# Minibinder variants against a bacterial PemK-like protein

The target, a bacterial PemK-like protein: MAIVGQIVLFKFPQTNLAIGKLRPALLIKPLINNYDDWLVWMISTKTGQELTGIDEIITPNDQDFKQTGLKSESVFRVSRLAVVSEKILLGKIGEISTERLERIKINLANWILSN

The starting binder, 76 residues long: SPYESLSKEELDKALLRALVDILLGGEKEEAGLRALVAINRVLAEKFAKKTQTKDIVAYEYKVRGLEIFRPAPVNQ

Predicted complex (target, then binder):
Amino acid sequence: MAIVGQIVLFKFPQTNLAIGKLRPALLIKPLINNYDDWLVWMISTKTGQELTGIDEIITPNDQDFKQTGLKSESVFRVSRLAVVSEKILLGKIGEISTERLERIKINLANWILSN
Amino acid sequence: SPYESLSKEELDKALLRALVDILLGGEKEEAGLRALVAINRVLAEKFAKKTQTKDIVAYEYKVRGLEIFRPAPVNQ
């Protein structure tokens, strides 16, 4: 079952990505109205396209990298949120540390509030 | 919903407030999650960019450089 902090694969239609291509995403929160929808952050291997200082980079040297199931240096696209149905989630590949999840959430919240 | 009559500017503010409430947690988290659901329905109807394949329909909305993307199977 899907749990907060897991990294999962899903099919993602996207104008700047191949239609139907599998993408990793980080599960942030289940939505209240049912357990079928999730707020998630997208994950990409294309560094240098970070929005600002709020995107989170993970590298093979990080302590929680191996448990994520990611294969290389990756970016949690904190500025690119999605609401996805559990029905389009294909499977868990790993999870991040609690410390990283809380840092990412706090950094985005502070970015919104500072404006 | 109370969000259906809001202008785009008002919806942007409500969306950002809901996100902060969700991210920080605490007493306002549940209200933030419910607001996000309601706001996303209005965004899909009025302001979001729609992209559709044979299997998936997706709605995309941007506010202050943040993107909210909502893919769903066709017929959902």

The site has a helical side and a strand edge. The binder's first helix lies against the target helix bearing Leu108, Ala109 and Ile112, while its second covers target Leu31 and Ile32. Its third strand pairs with the target backbone from Ser79 to Val83, beside target Phe12 and Pro13. All structures and effects on binding described here are computed, not measured.

Each design is compared with the reference, the best binder so far. Residues belong to the binder unless assigned to the target.

1. Changing glutamate 67 to isoleucine leaves predicted binding essentially unchanged. Glu67 forms a salt bridge with target Arg80 and backbone hydrogen bonds with target Ser79 and Leu81, whereas Ile67 only grazes the latter pair. The contacts do not explain why this costs so little. The start remains the reference.

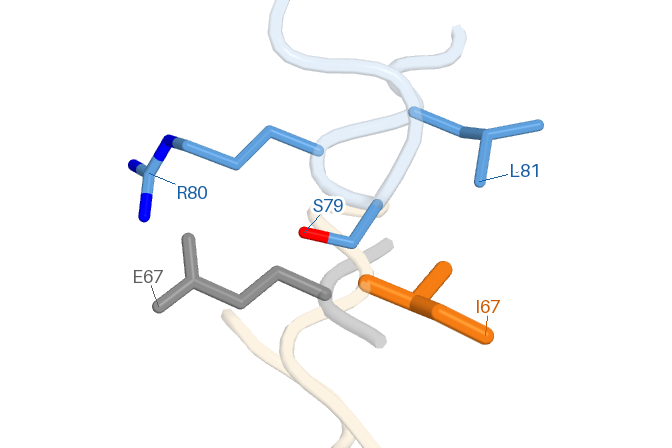
Glutamate 67 to isoleucine near target Ser79, Arg80 and Leu81, with the old side chain gray, the new orange and target residues blue. These views use one predicted model apiece and draw its polar contacts as dashes; only those that persist from model to model count as bonds in the text.

2. With valine 37 to alanine, isoleucine 68 to phenylalanine and arginine 70 to tryptophan, the design ranks better and becomes the reference. Ala37 keeps target Asn33 but loses target Leu31. Phe68 and Trp70 meet the same target residues as before, Leu81 and Val83. Their rings may cover this hydrophobic surface more fully, though no single change can be credited.

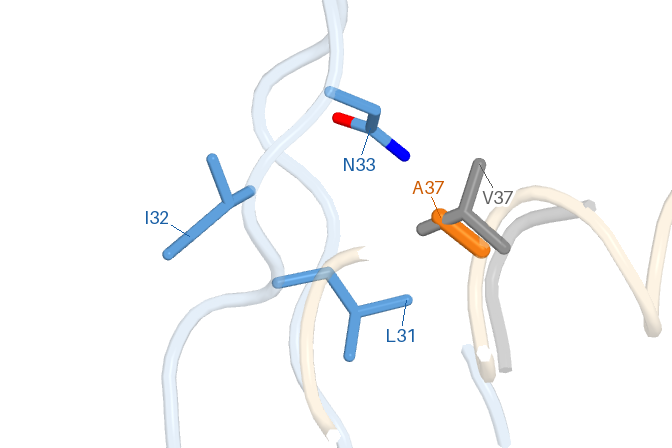
Valine 37 to alanine, beside target Leu31, Ile32 and Asn33.

3. Aspartate 55 to methionine, arginine 64 to tyrosine and phenylalanine 69 to valine together reduce predicted binding. Met55 loses the salt bridge to target Lys11, and Tyr64 the hydrogen bonds to target Ile112 and Asn115. Val69 gives up target Ala82 and the backbone bond to target Val83, suggesting weaker strand pairing as one cause.

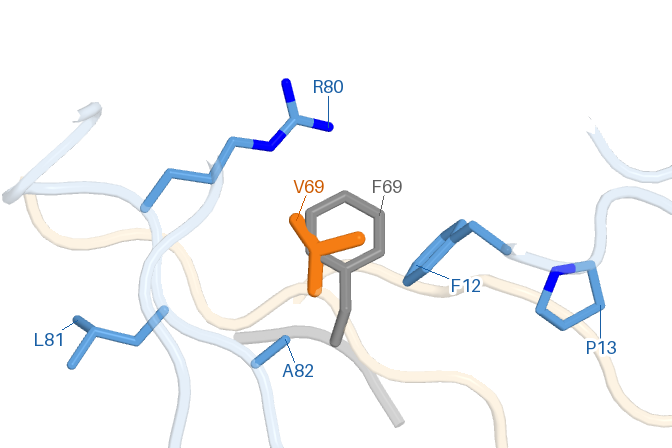
Phenylalanine 69 to valine, among target Phe12, Arg80 and Ala82.

4. Combining glutamate 29 to tyrosine, threonine 53 to tryptophan and proline 71 to glutamate ranks far worse. No reliable complex emerges, so the new contacts are unknown. In the reference, Glu29 pairs with target Lys29, Thr53 touches target Leu17 and Ile19, and Pro71 nestles against target Phe12, Pro13 and Val84, a nonpolar patch that probably disfavors a charge.

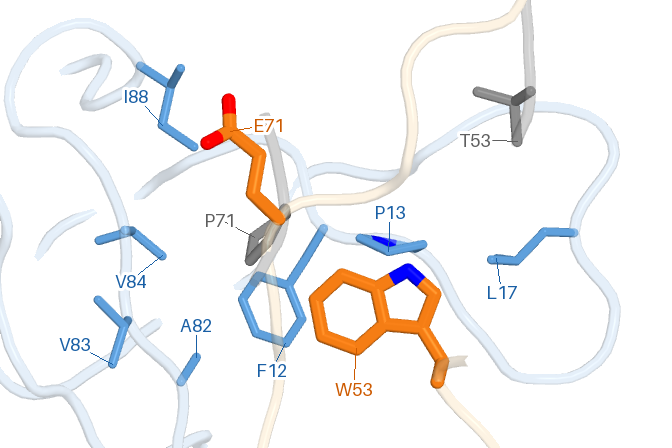
Threonine 53 to tryptophan and proline 71 to glutamate, overlaid on the reference pose near target Phe12, Leu17 and Val84.

5. Predicted binding is about unchanged by glutamate 67 to threonine. The backbone bonds to target Ser79 and Leu81 survive, while the salt bridge to target Arg80 goes, suggesting that this charge pair adds little. The reference stays.

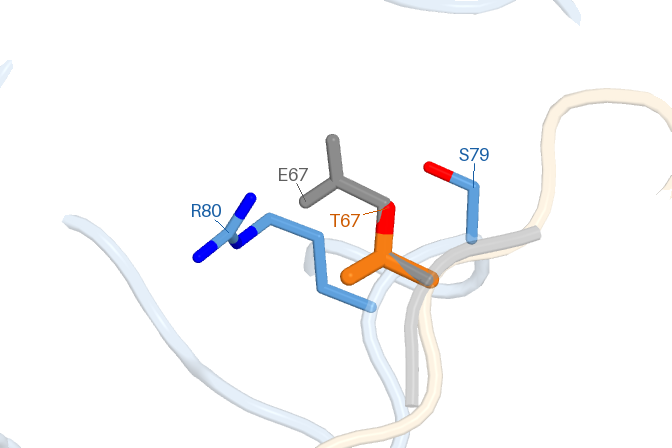
Glutamate 67 to threonine, beside target Ser79 and Arg80.

6. Leucine 23 to glutamine, aspartate 55 to alanine and isoleucine 56 to leucine sharply reduce predicted binding, and the binder cannot be placed with confidence. In the reference, Leu23 sits among target Trp41, Lys105, Leu108 and Ala109, where a polar amide would probably be costly to bury. Losing Asp55's salt bridge to target Lys11, or altering Ile56's fit against target Lys11 and Pro13, could also contribute.

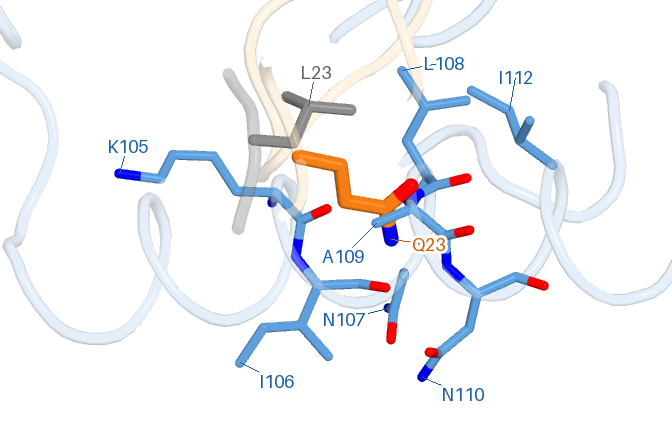
Leucine 23 to glutamine, overlaid on the reference pose near target Lys105, Leu108 and Ala109.

7. With leucine 24 to glutamine, lysine 54 to arginine and phenylalanine 69 to tyrosine, the design ranks about level, and the reference stays. Gln24 loosens contact with target Ala109, and Arg54 loses a marginal touch on target Ala18. Tyr69 exchanges target Arg80 and Ala82 for target Pro13 but keeps target Phe12 and the strand pairing, so another aromatic ring seems acceptable.

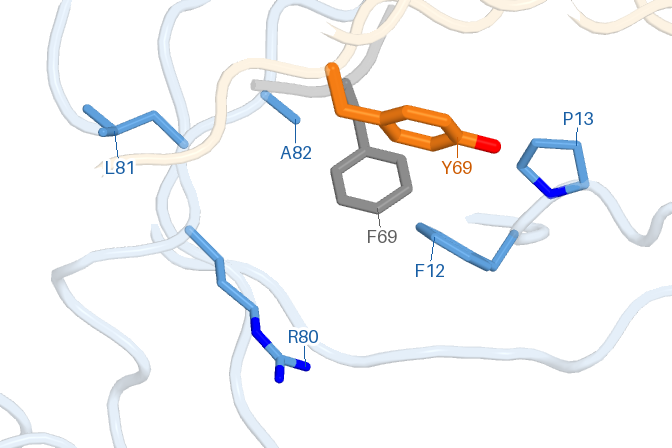
Phenylalanine 69 to tyrosine, near target Phe12, Pro13 and Arg80.

8. Arginine 64 to glycine improves predicted binding and is carried forward. Arg64 hydrogen-bonds to the target backbone at Ile112 and Asn115, while glycine merely brushes target Trp111. Elsewhere, Arg41 gains target Tyr35, Ile56 gains target Phe12, and Leu66 gains target Leu81. A more flexible loop may let the surrounding binder settle closer.

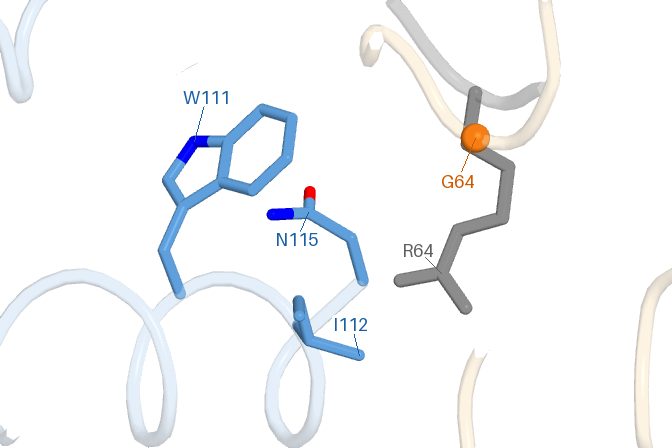
Arginine 64 to glycine, near target Trp111, Ile112 and Asn115.

9. The design carrying isoleucine 22 to valine, glutamate 29 to lysine and glycine 65 to glutamine ranks worse. Val22 still touches target Lys29, and Gln65 rests against target Leu51 and Trp111. However, the binder's new Lys29 puts a positive charge beside target Lys29, where there was a salt bridge. Repulsion is a plausible cause, although contacts with target Leu39 and Pro13 also thin out.

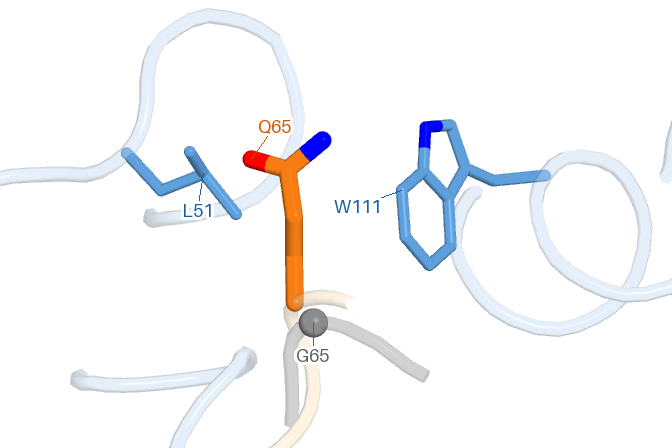
Glycine 65 to glutamine, with target Leu51 and Trp111.

10. After leucine 19 to valine, glutamate 67 to threonine and phenylalanine 69 to glutamine, predicted binding is reduced. Val19 no longer reaches target Leu81, and Thr67 releases target Arg80. Gln69 keeps its backbone bonds but loses the ring's contacts with target Phe12, Met42, Arg80 and Ala82. Since Thr67 alone is tolerated in design 5, lost hydrophobic packing is the likelier cause.

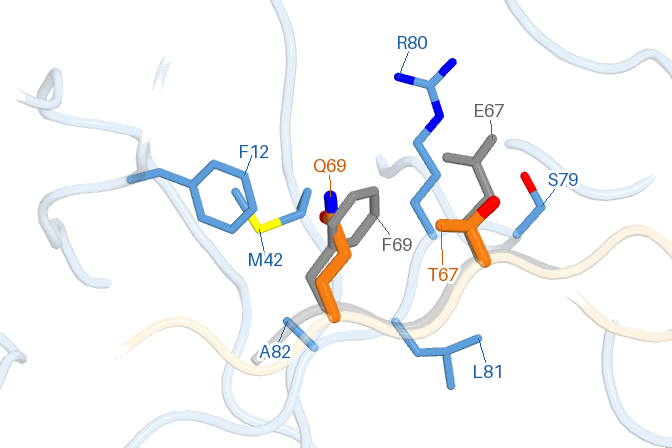
Phenylalanine 69 to glutamine and glutamate 67 to threonine, near target Phe12, Met42 and Arg80.

11. Phenylalanine 68 to tyrosine ranks worse. The ring keeps target Leu81 and adds target Val83, but the binder's helices lose contacts with target Ile112 and Ile32. The hydroxyl may be hard to accommodate in this nonpolar setting, nudging the helices aside.

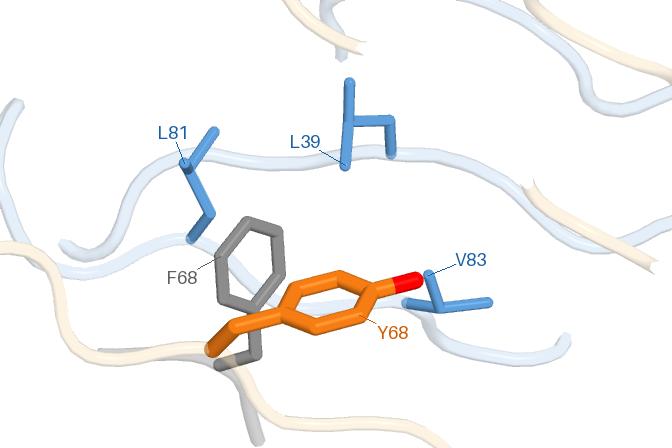
Phenylalanine 68 to tyrosine, among target Leu39, Leu81 and Val83.

12. Changing glutamate 67 to threonine in the current reference improves predicted binding, and the change is kept. Again the backbone bonds to target Ser79 and Leu81 persist while contact with target Arg80 disappears. Threonine generally suits strands, but the same change is neutral in design 5, which lacks Gly64. The contacts do not explain the difference.

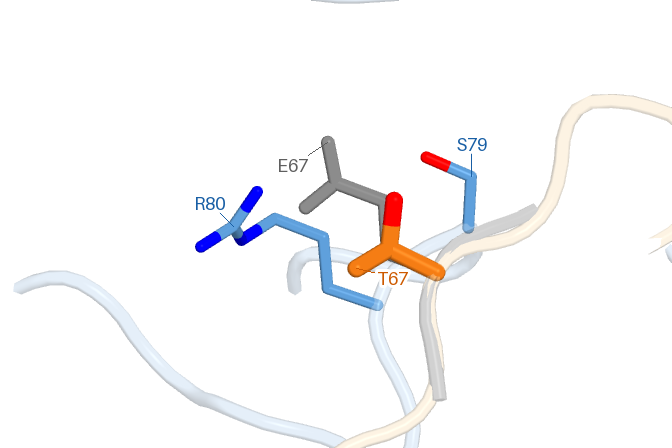
Glutamate 67 to threonine, with target Ser79 and Arg80.

13. Leucine 36 to isoleucine reduces predicted binding. Leu36 spans target Leu31 and Leu39, whereas Ile36 reaches only the latter, and Asn40 loses target Val83. Both side chains are equally large and nonpolar, so the branching position probably matters.

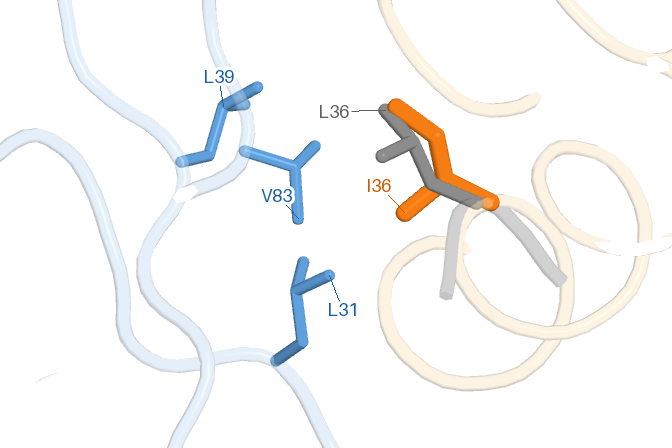
Leucine 36 to isoleucine, near target Leu31, Leu39 and Val83.

14. With threonine 53 to leucine, predicted binding is roughly unchanged, and the reference stays. Leu53 keeps target Pro13 but loses target Ala18, Ile19 and the hydrogen bond to target Gly20. Asp55's salt bridge goes too. New contacts from Phe69 and Pro71 to target Pro13 may compensate.

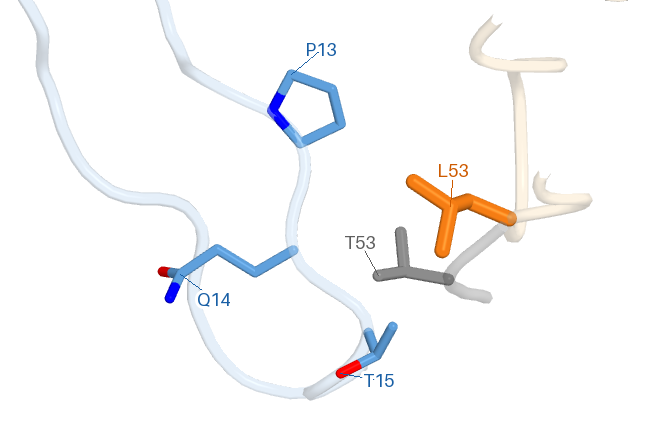
Threonine 53 to leucine near target Pro13, Gln14 and Thr15, with the old binder overlaid on the new pose.

15. Aspartate 55 to leucine ranks far worse. Asp55 pairs with target Lys11, touches target Ile19 and hydrogen-bonds to the backbone of target Gly20. Leu55 meets only target Leu17, and neighboring Thr51 and Thr53 lose contacts. Leucine probably suits this polar setting poorly, since losing the salt bridge is itself tolerated in design 14.

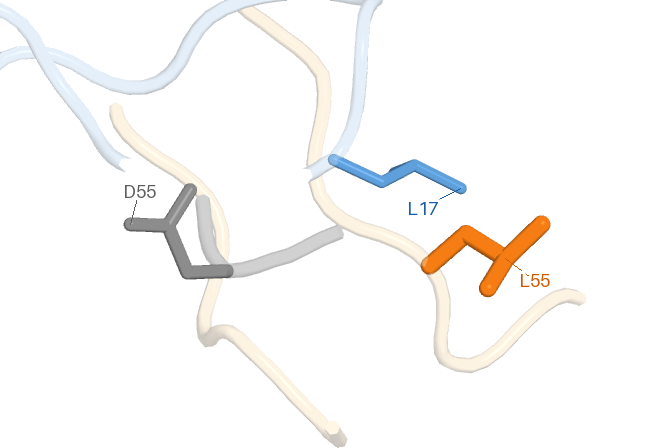
Aspartate 55 to leucine near target Leu17, with the old binder overlaid on the new pose.

16. Together, leucine 33 to alanine, isoleucine 56 to valine and glycine 64 to lysine reduce predicted binding. Ala33 keeps target Lys29, Leu31 and Ile32 but offers less surface, and Val56 loses target Lys11 and Phe12. Lys64 restores the hydrogen bonds Arg64 made. Thinner packing and the loss of glycine could both contribute.

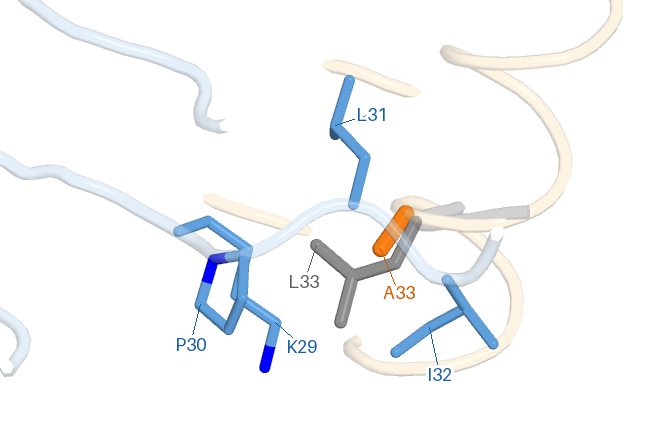
Leucine 33 to alanine, beside target Lys29, Pro30, Leu31 and Ile32.

Design 12 is the best overall and ranks far better than the start. It carries Ala37, Gly64, Thr67, Phe68 and Trp70.

Its sequence: SPYESLSKEELDKALLRALVDILLGGEKEEAGLRALAAINRVLAEKFAKKTQTKDIVAYEYKVGGLTFFWPAPVNQ

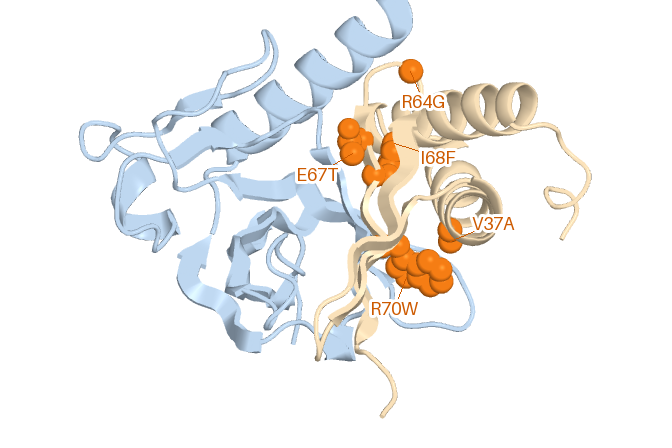
The final complex, target pale blue and binder pale orange, with side chains that differ from the start as orange spheres.

The predictions favor a binder that pairs its backbone with target Ser79, Leu81 and Val83 and flanks that pairing with nonpolar side chains. That means phenylalanine rather than tyrosine at 68, an aromatic ring at 69 against target Phe12, and Trp70 and Pro71 alongside, though the evidence at 69 to 71 comes from combined changes. Glycine is favored at 64, and with it threonine at 67, where no salt bridge seems necessary.

On the helices, the predictions favor leucine at 36 and, less certainly, at 23, in the pocket by target Trp41 and Leu108. Acidic residues suit position 55, facing target Lys11, and probably position 29, facing target Lys29. They argue against leucine at 55 and, more tentatively, against small or polar replacements in the hydrophobic patches and a positive charge at 29.